Minibinder design against a DUF2283 domain-containing protein

Target sequence, a DUF2283 domain-containing protein from bacterial candidate phyla: MKLFYDHIADSLSITFKEGEVEETREIAPEVNLDVDKNGVPLYLEIIGAAEKLGKEKLGELLIQNWNYDLQKAPVQRATA

Starting minibinder, 78 residues: SIEAILKELLSQDAFRVFRRYMMSVKKLKRDLREAGEDEEDAERKVRAAARKYAESVKEQFGISDELVELVKIGLLLA

Backbone model:
């Protein structure tokens, strides 16, 4: 799973899984979800991410997972 | 629509970035209107953003100058 922050657009982009997009849904104002033919989430775009979530909250990432050892793969912050 | 044309002409990844910038321009227009920005200043800021975004799509995906102009028009009409 990849997180990318587009500084020129203030957009947080999440890639859940690479795939062919069947449909783009606006699931909330300025929040788009791309799904494949089976409805599986592929990409999420959040426009105005710093405005909606707060600049300080964008700098924080908490991963909680009881069943996986993902903590050995650190998440890199996007540089400003 | 220009958006439908761009969906056919751009790669899937490029079109997703175009939609990102289209929504950013929509938000900018709304924010400037709600802030009571002078119409001339608001239009200048929107054109500057659309140019910057279209150039970013060109840099990321290497699209032709003709497609860059179509992207820019699509962003201005957002």
């Amino acid at each position: 799973m990849k997180l990318f922050y587009d500084h020129i657009a203030d957009s947080l982009s999440i890639t859940f899984k690479e795939g062919e997009v069947e449909e783009t849904r606006e699931i909330a104002p300025e929040v788009n979800l791309d799904v494949d033919k089976n409805g599986v989430p592929l990409y999420l775009e959040i426009i105005g991410a710093a405005e909606k979530l707060g600049k300080e909250k964008l700098g924080e990432l908490l991963i909680q997972n009881w069943n996986y050892d993902l903590q050995k793969a650190p998440v890199q912050r996007a540089t400003a | 629509s220009i958006e439908a044309i761009l969906k056919e002409l751009l790669s899937q990844d490029a079109f997703r970035v175009f939609r990102r910038y289209m929504m950013s321009v929509k938000k900018l227009k709304r924010d400037l209107r709600e802030a009571g920005e002078d119409e001339e200043d608001a239009e200048r800021k929107v054109r500057a953003a659309a140019r910057k975004y279209a150039e970013s799509v060109k840099e990321q995906f290497g699209i032709s100058d003709e497609l860059v102009e179509l992207v820019k028009i699509g962003l201005l009409l957002a």

The site spans several target strands and their adjoining loops. It is rich in acidic residues, including Asp6, Glu30, Glu45 and Glu51, with nonpolar patches at Ile8, Ala9 and Ile47. Helix 2 of the binder supplies most of the contacts. Its Arg20 forms salt bridges with target Asp6 and Glu45, while its Tyr21 hydrogen-bonds to Asp6 and rests against Ile8 and Ala9. Binder helix 3 meets the same Ile8 loop.

All structures here are computed, and each outcome is a prediction drawn from a modeled interface rather than a measurement. Each mutant is built on and compared with the reference, meaning the best design so far.

1. Q12N is predicted to be neutral, so the starting design remains the reference. Binder Gln12, on helix 2, hydrogen-bonds to the backbone of target Gly19 and Val21 and lies against Glu20 and Val21. Asparagine has the same amide on a shorter arm and makes no lasting contact. Other contacts shift, and a new hydrogen bond from binder Arg16 to target Tyr43 may help offset the loss.

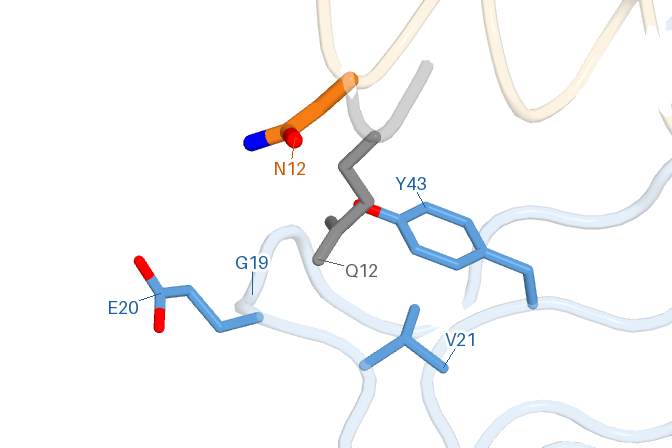
Q12N near target Gly19, Glu20 and Val21, with the old side chain in gray, the new one in orange and target residues in blue. Each close-up shows one of several predicted models, with close polar atoms joined by dashes; the description keeps to bonds found in a majority of the models.

2. R16K/R20L gives a large predicted loss. In the reference, binder Arg16 leans on target Tyr43, and binder Arg20 adds a hydrogen bond with target Ser13 to its salt bridges. The mutant cannot be placed reliably on the target. Putting leucine between acidic side chains is a likely cause, although the two helix 2 swaps are not separated here.

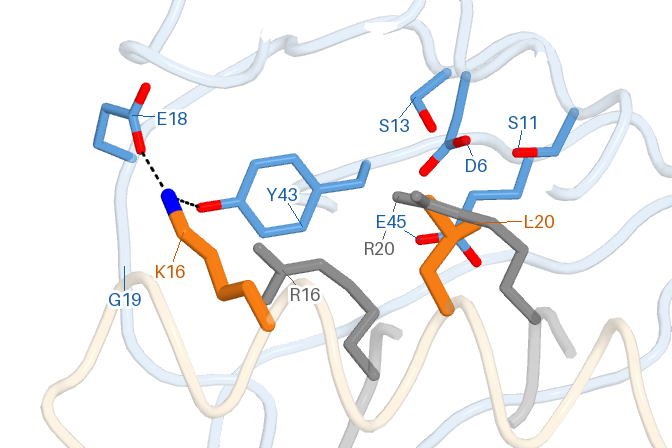
R16K/R20L with target Asp6, Ser13, Tyr43 and Glu45.

3. S24M is computed to be unfavorable. Binder Ser24, on helix 2, hydrogen-bonds to the backbone of target Ala9. Methionine trades that bond for nonpolar contact with Ala9 and Ile47, while binder Tyr21 loses touch with target Ile8 and binder Tyr53 loses its hydrogen bond there. Binder Met23 also leaves target Glu30. The longer side chain may be wedging the surfaces apart.

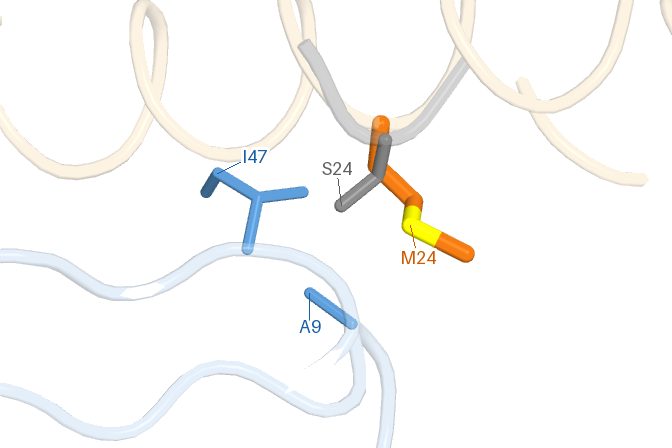
S24M beside target Ala9 and Ile47.

4. S24A/A49K is predicted to be beneficial and becomes the reference. Binder Ala24 gives up the serine hydrogen bond and sits against target Ala9, a plausible match of small nonpolar groups. On helix 3, binder Lys49 just grazes target Ile8, where alanine had no stable contact. Its positive charge could also suit the acidic site, so neither swap can take sole credit.

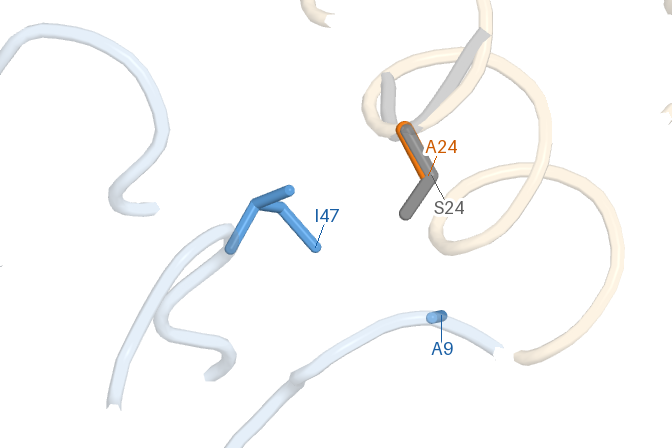
S24A beside target Ala9 and Ile47.

5. K52E leaves the prediction essentially unchanged and is not kept. Lysine and glutamate at this helix 3 position both lie against target Ile8, and in the mutant binder Lys49 gains a hydrogen bond to the Ile8 backbone. Tolerance of a charge reversal suggests that the charged tip contributes little here.

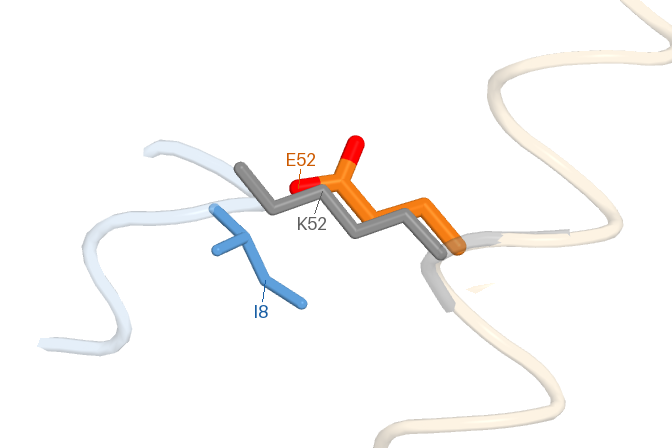
K52E next to target Ile8.

6. I63P brings a predicted gain and joins S24A/A49K in the reference. Neither isoleucine nor proline at this binder loop position has a persistent contact with the target, though binder Lys27 now also reaches target Ile47. Proline restricts the backbone and might steady the loop after helix 3, but the contacts do not clearly explain the result.

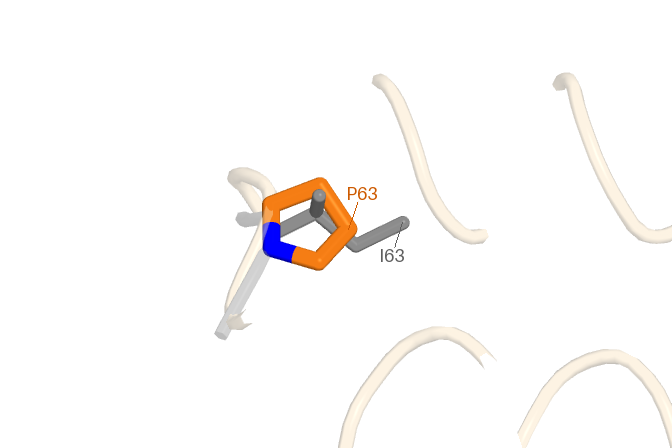
I63P, with the old binder laid onto the new pose and no target residue close enough to draw.

7. K27E is predicted to be strongly deleterious. Binder Lys27, on helix 2, runs along target Glu30, Ile47 and Gly48 and forms a salt bridge with Glu51. With glutamate there, no dependable binding arrangement emerges. The swap probably turns attraction into repulsion by placing a negative charge between the target's glutamates.

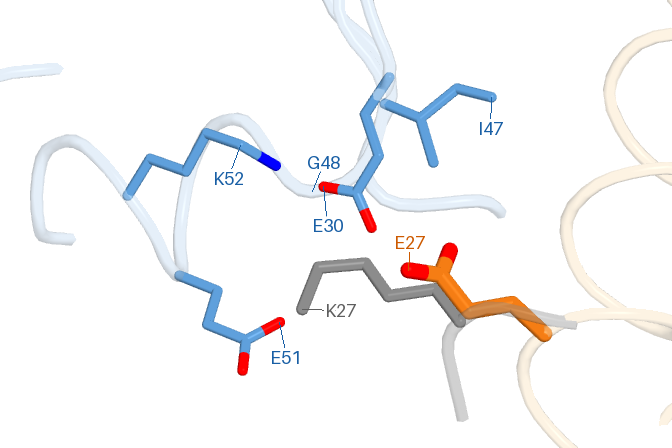
K27E among target Glu30, Ile47, Gly48 and Glu51.

8. For K27L/F61H, the result is a predicted loss. Binder Leu27 keeps contact with target Glu30 and Ile47 but gives up Gly48 and the Glu51 salt bridge, and binder Arg19 no longer lies against target Thr24. Binder position 61, on helix 3, does not engage the target with either side chain. Removing the positive charge seems less costly than reversing it, though F61H may contribute to the outcome.

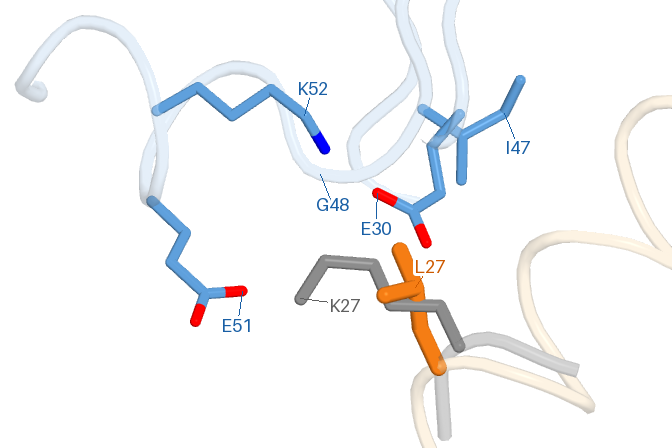
K27L among target Glu30, Ile47, Gly48 and Glu51.

9. A24Y/K27H is computed to be highly unfavorable. Tyrosine brings a large ring to the spot where binder Ala24 meets target Ala9. Histidine, shorter than lysine and mostly uncharged, is an unlikely substitute in the salt bridge to target Glu51. The mutant's placement is too uncertain to read contacts from, and crowding, lost charge or both could be responsible.

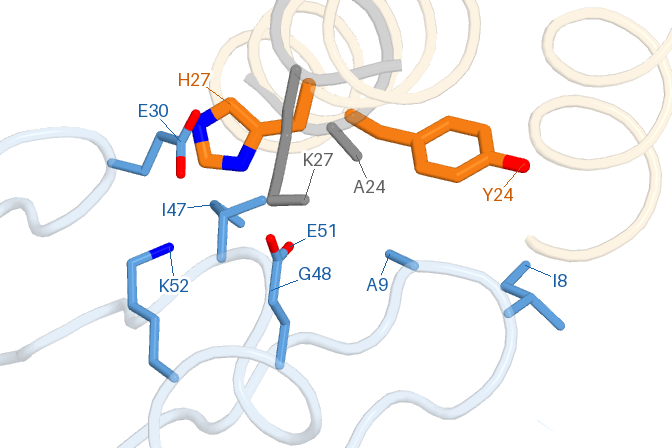
A24Y/K27H laid onto the earlier design's pose, with target Ala9, Glu30, Ile47 and Glu51.

10. K52I is predicted to be neutral, and the reference stands. Binder Lys52 rests on target Ile8, whereas the shorter, branched isoleucine only brushes it. A more hydrophobic side chain need not help beside a nonpolar residue if it cannot reach well, and weakening this contact appears to cost little.

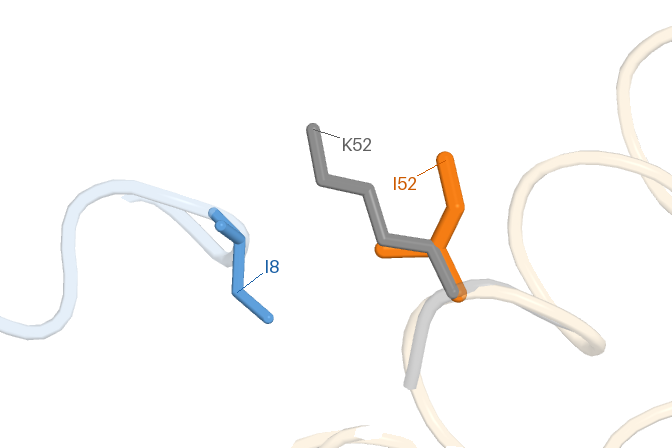
K52I next to target Ile8.

11. A large predicted loss follows from R16Q/K52E. In the reference, binder Arg16 lies on target Tyr43 and binder Lys52 on target Ile8, but the mutant has no trustworthy docked position. K52E alone is neutral in mutant 5, on an earlier reference, which points to R16Q. Arginine's long, flat, cationic side chain suits an aromatic ring in acidic surroundings, and glutamine lacks both its reach and its charge.

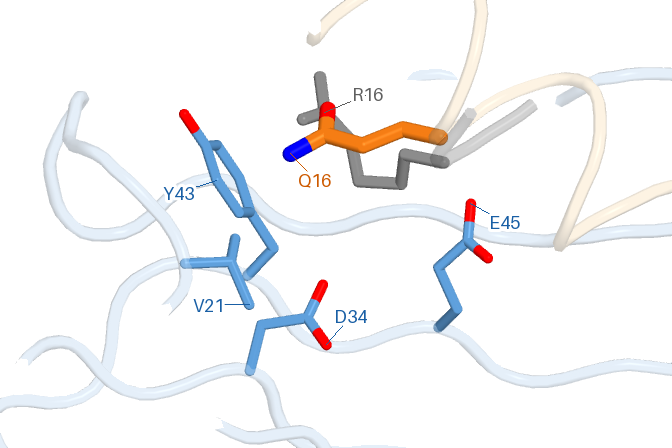
R16Q with target Val21, Asp34, Tyr43 and Glu45.

12. Y53I is predicted to be deleterious. Binder Tyr53, on helix 3, covers target Ile8 and Ala9 and hydrogen-bonds to the Ile8 backbone. Isoleucine has no hydroxyl and makes only glancing contact with Ile8, from which binder Tyr21 and Lys52 also draw away. A new contact between binder Arg20 and target Phe4 does not make up the difference. The tyrosine seems to help seat its neighbors around this loop.

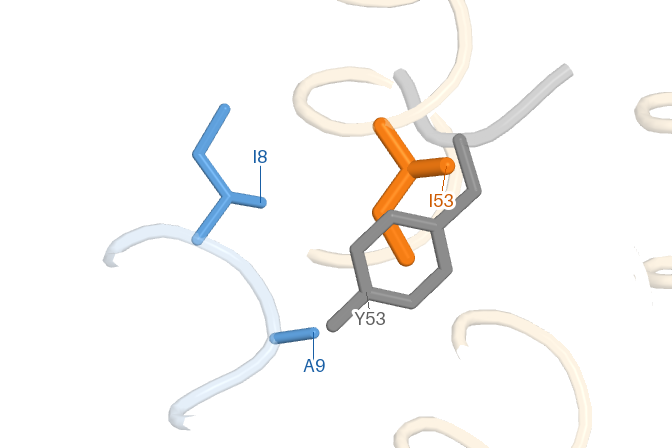
Y53I beside target Ile8 and Ala9.

13. K52N/Q60I is computed to be strongly unfavorable. Binder Asn52 loses the lysine's contact with target Ile8, while position 60, further along helix 3, has no stable target contact before or after. Binder Tyr53 loses its hydrogen bond, and binder Arg19 stops resting on target Thr24. The tolerance of position 52 so far makes Q60I the likelier cause, but this mutant does not isolate it.

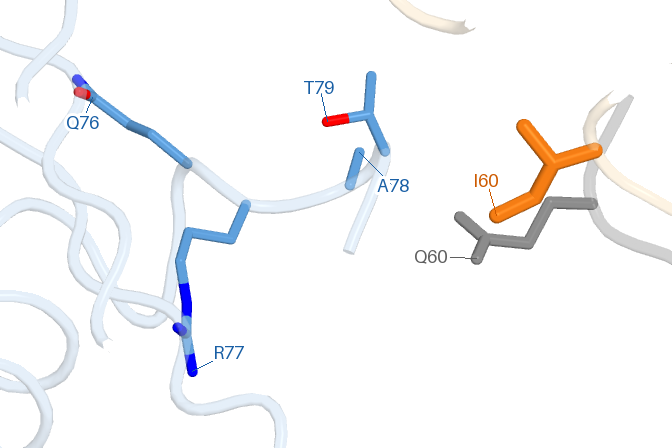
Q60I with target Gln76, Arg77, Ala78 and Thr79.

14. Q12E/K49Q comes out as a predicted loss. Binder Glu12 keeps none of the glutamine's backbone hydrogen bonds to target Gly19 and Val21. Binder Gln49 skims target Ile8 much as lysine does, and binder Lys52 slips off Ile8. Since Q12N loses the same hydrogen bonds without penalty, charge is a more plausible explanation: both swaps make the binder more negative against an acidic site.

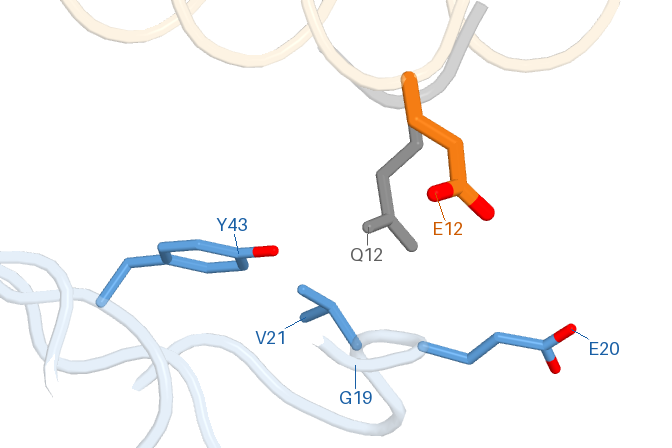
Q12E near target Gly19, Glu20, Val21 and Tyr43.

15. Q60F on its own is predicted to be highly deleterious. Binder position 60 lies near the target's C-terminal tail, yet neither side chain holds a contact there. Binder Arg19 loosens from target Thr24, binder Tyr21 leaves target Ile8, and binder Tyr53 loses its bond to the Ile8 backbone. The resemblance to mutant 13 suggests an indirect effect of replacing Gln60 on how the helices sit.

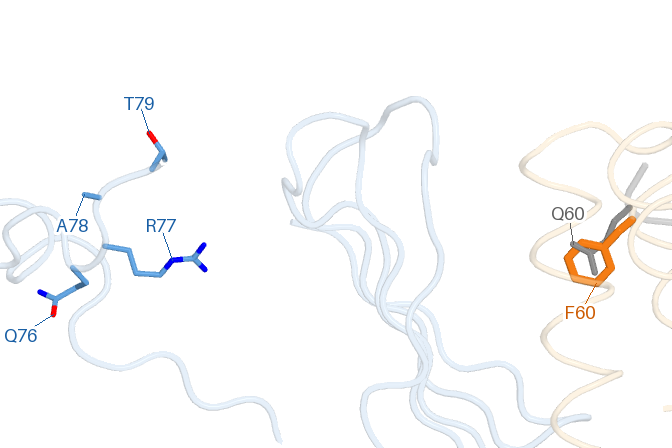
Q60F with target Gln76, Arg77, Ala78 and Thr79.

16. A24T makes no appreciable predicted difference, so alanine stays. Binder Thr24 sits against target Ala9 just as alanine does, and the other contacts hold. Taken with the methionine and tyrosine mutants, this suggests room for a small side chain, even a branched one, but not for a long or bulky one.

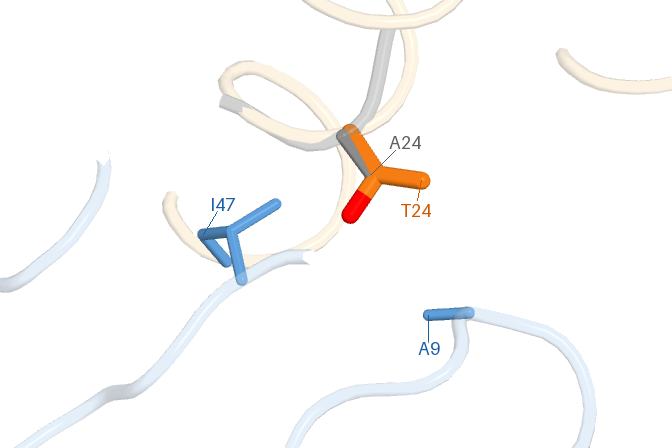
A24T beside target Ala9 and Ile47.

17. R30H/Q60D produces a large predicted loss. Binder Arg30, on helix 2, forms a salt bridge with target Glu30 that histidine does not maintain, although binder Lys27 picks up a bridge to that glutamate. Binder Asp60, like the glutamine it replaces, has no lasting target contact. The lost arginine, the added negative charge and the removal of Gln60 could each contribute.

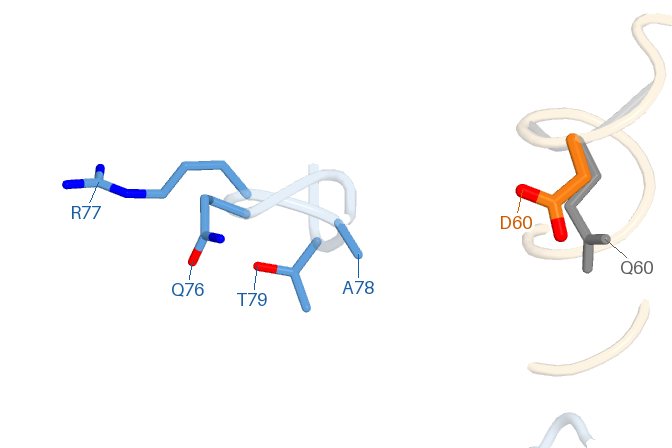
Q60D with target Gln76, Arg77, Ala78 and Thr79.

18. S56E is computed to be very unfavorable. Binder Ser56, on helix 3, hardly reaches target Ile8, while glutamate makes fuller contact with it. Binder Asp13 also moves away from the like charge of target Glu18, so the contacts do not account for the loss. One possibility is the cost of stripping water from a carboxylate pressed against a nonpolar side chain.

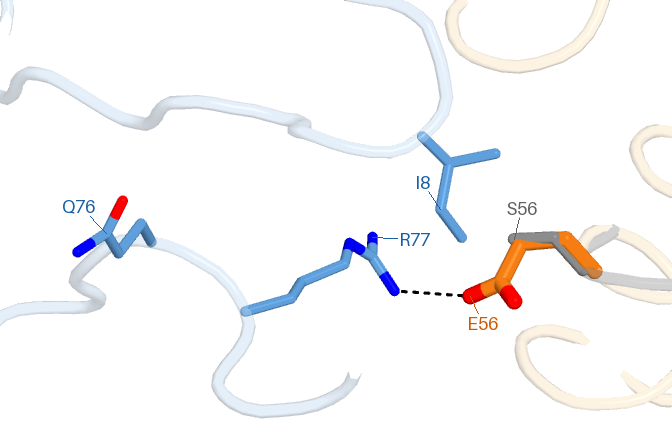
S56E with target Ile8, Gln76 and Arg77.

19. K52S is predicted to be neutral and is not carried forward. Serine retains only a marginal contact with target Ile8, and binder Arg19 loses a hydrogen bond that it makes to target Thr24 in the reference. As with glutamate and isoleucine, the result suggests that little depends on the side chain at binder position 52.

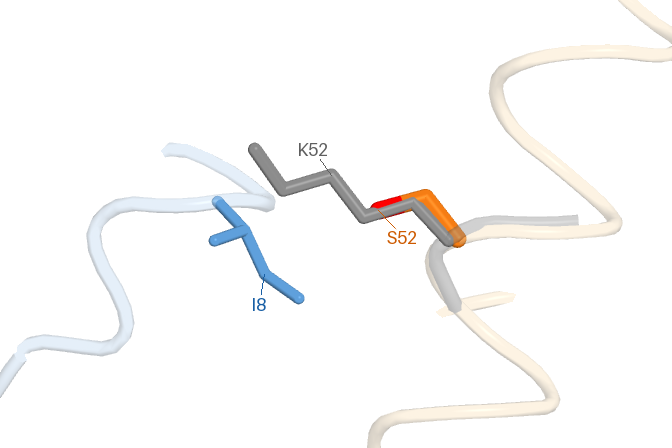
K52S next to target Ile8.

The best design overall is mutant 6, which carries S24A/A49K/I63P and shows a large predicted gain over the start, with a confidently modeled interface.

Final sequence: SIEAILKELLSQDAFRVFRRYMMAVKKLKRDLREAGEDEEDAERKVRAKARKYAESVKEQFGPSDELVELVKIGLLLA

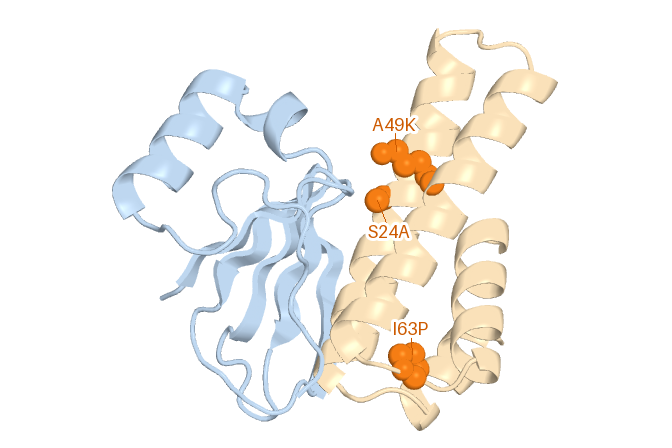
The whole final complex, with the target in pale blue, the binder in pale orange and the S24A/A49K/I63P side chains as orange spheres.

Against this target, the predictions favor a helix 2 that presents long, positively charged side chains. Binder Arg20 pairs with target Asp6 and Glu45, binder Lys27 with target Glu51, and binder Arg30 with target Glu30, while binder Arg16 lies on target Tyr43. The evidence is most direct for Lys27, since the arginines are replaced only in double mutants. Around target Ile8 and Ala9, the favored arrangement has binder Tyr21 and Tyr53 combining ring contact with hydrogen bonds, and a small residue such as alanine or threonine at binder position 24.

Elsewhere on the binder, the predictions favor proline at 63 and keeping glutamine at 60, although neither holds a target contact. Position 52 accepts varied side chains, and position 12 tolerates asparagine. The changes to avoid are glutamate at 27 or 56, bulk at 24, loss of the tyrosine at 53, and swaps that strip positive charge from the binding face of helix 2.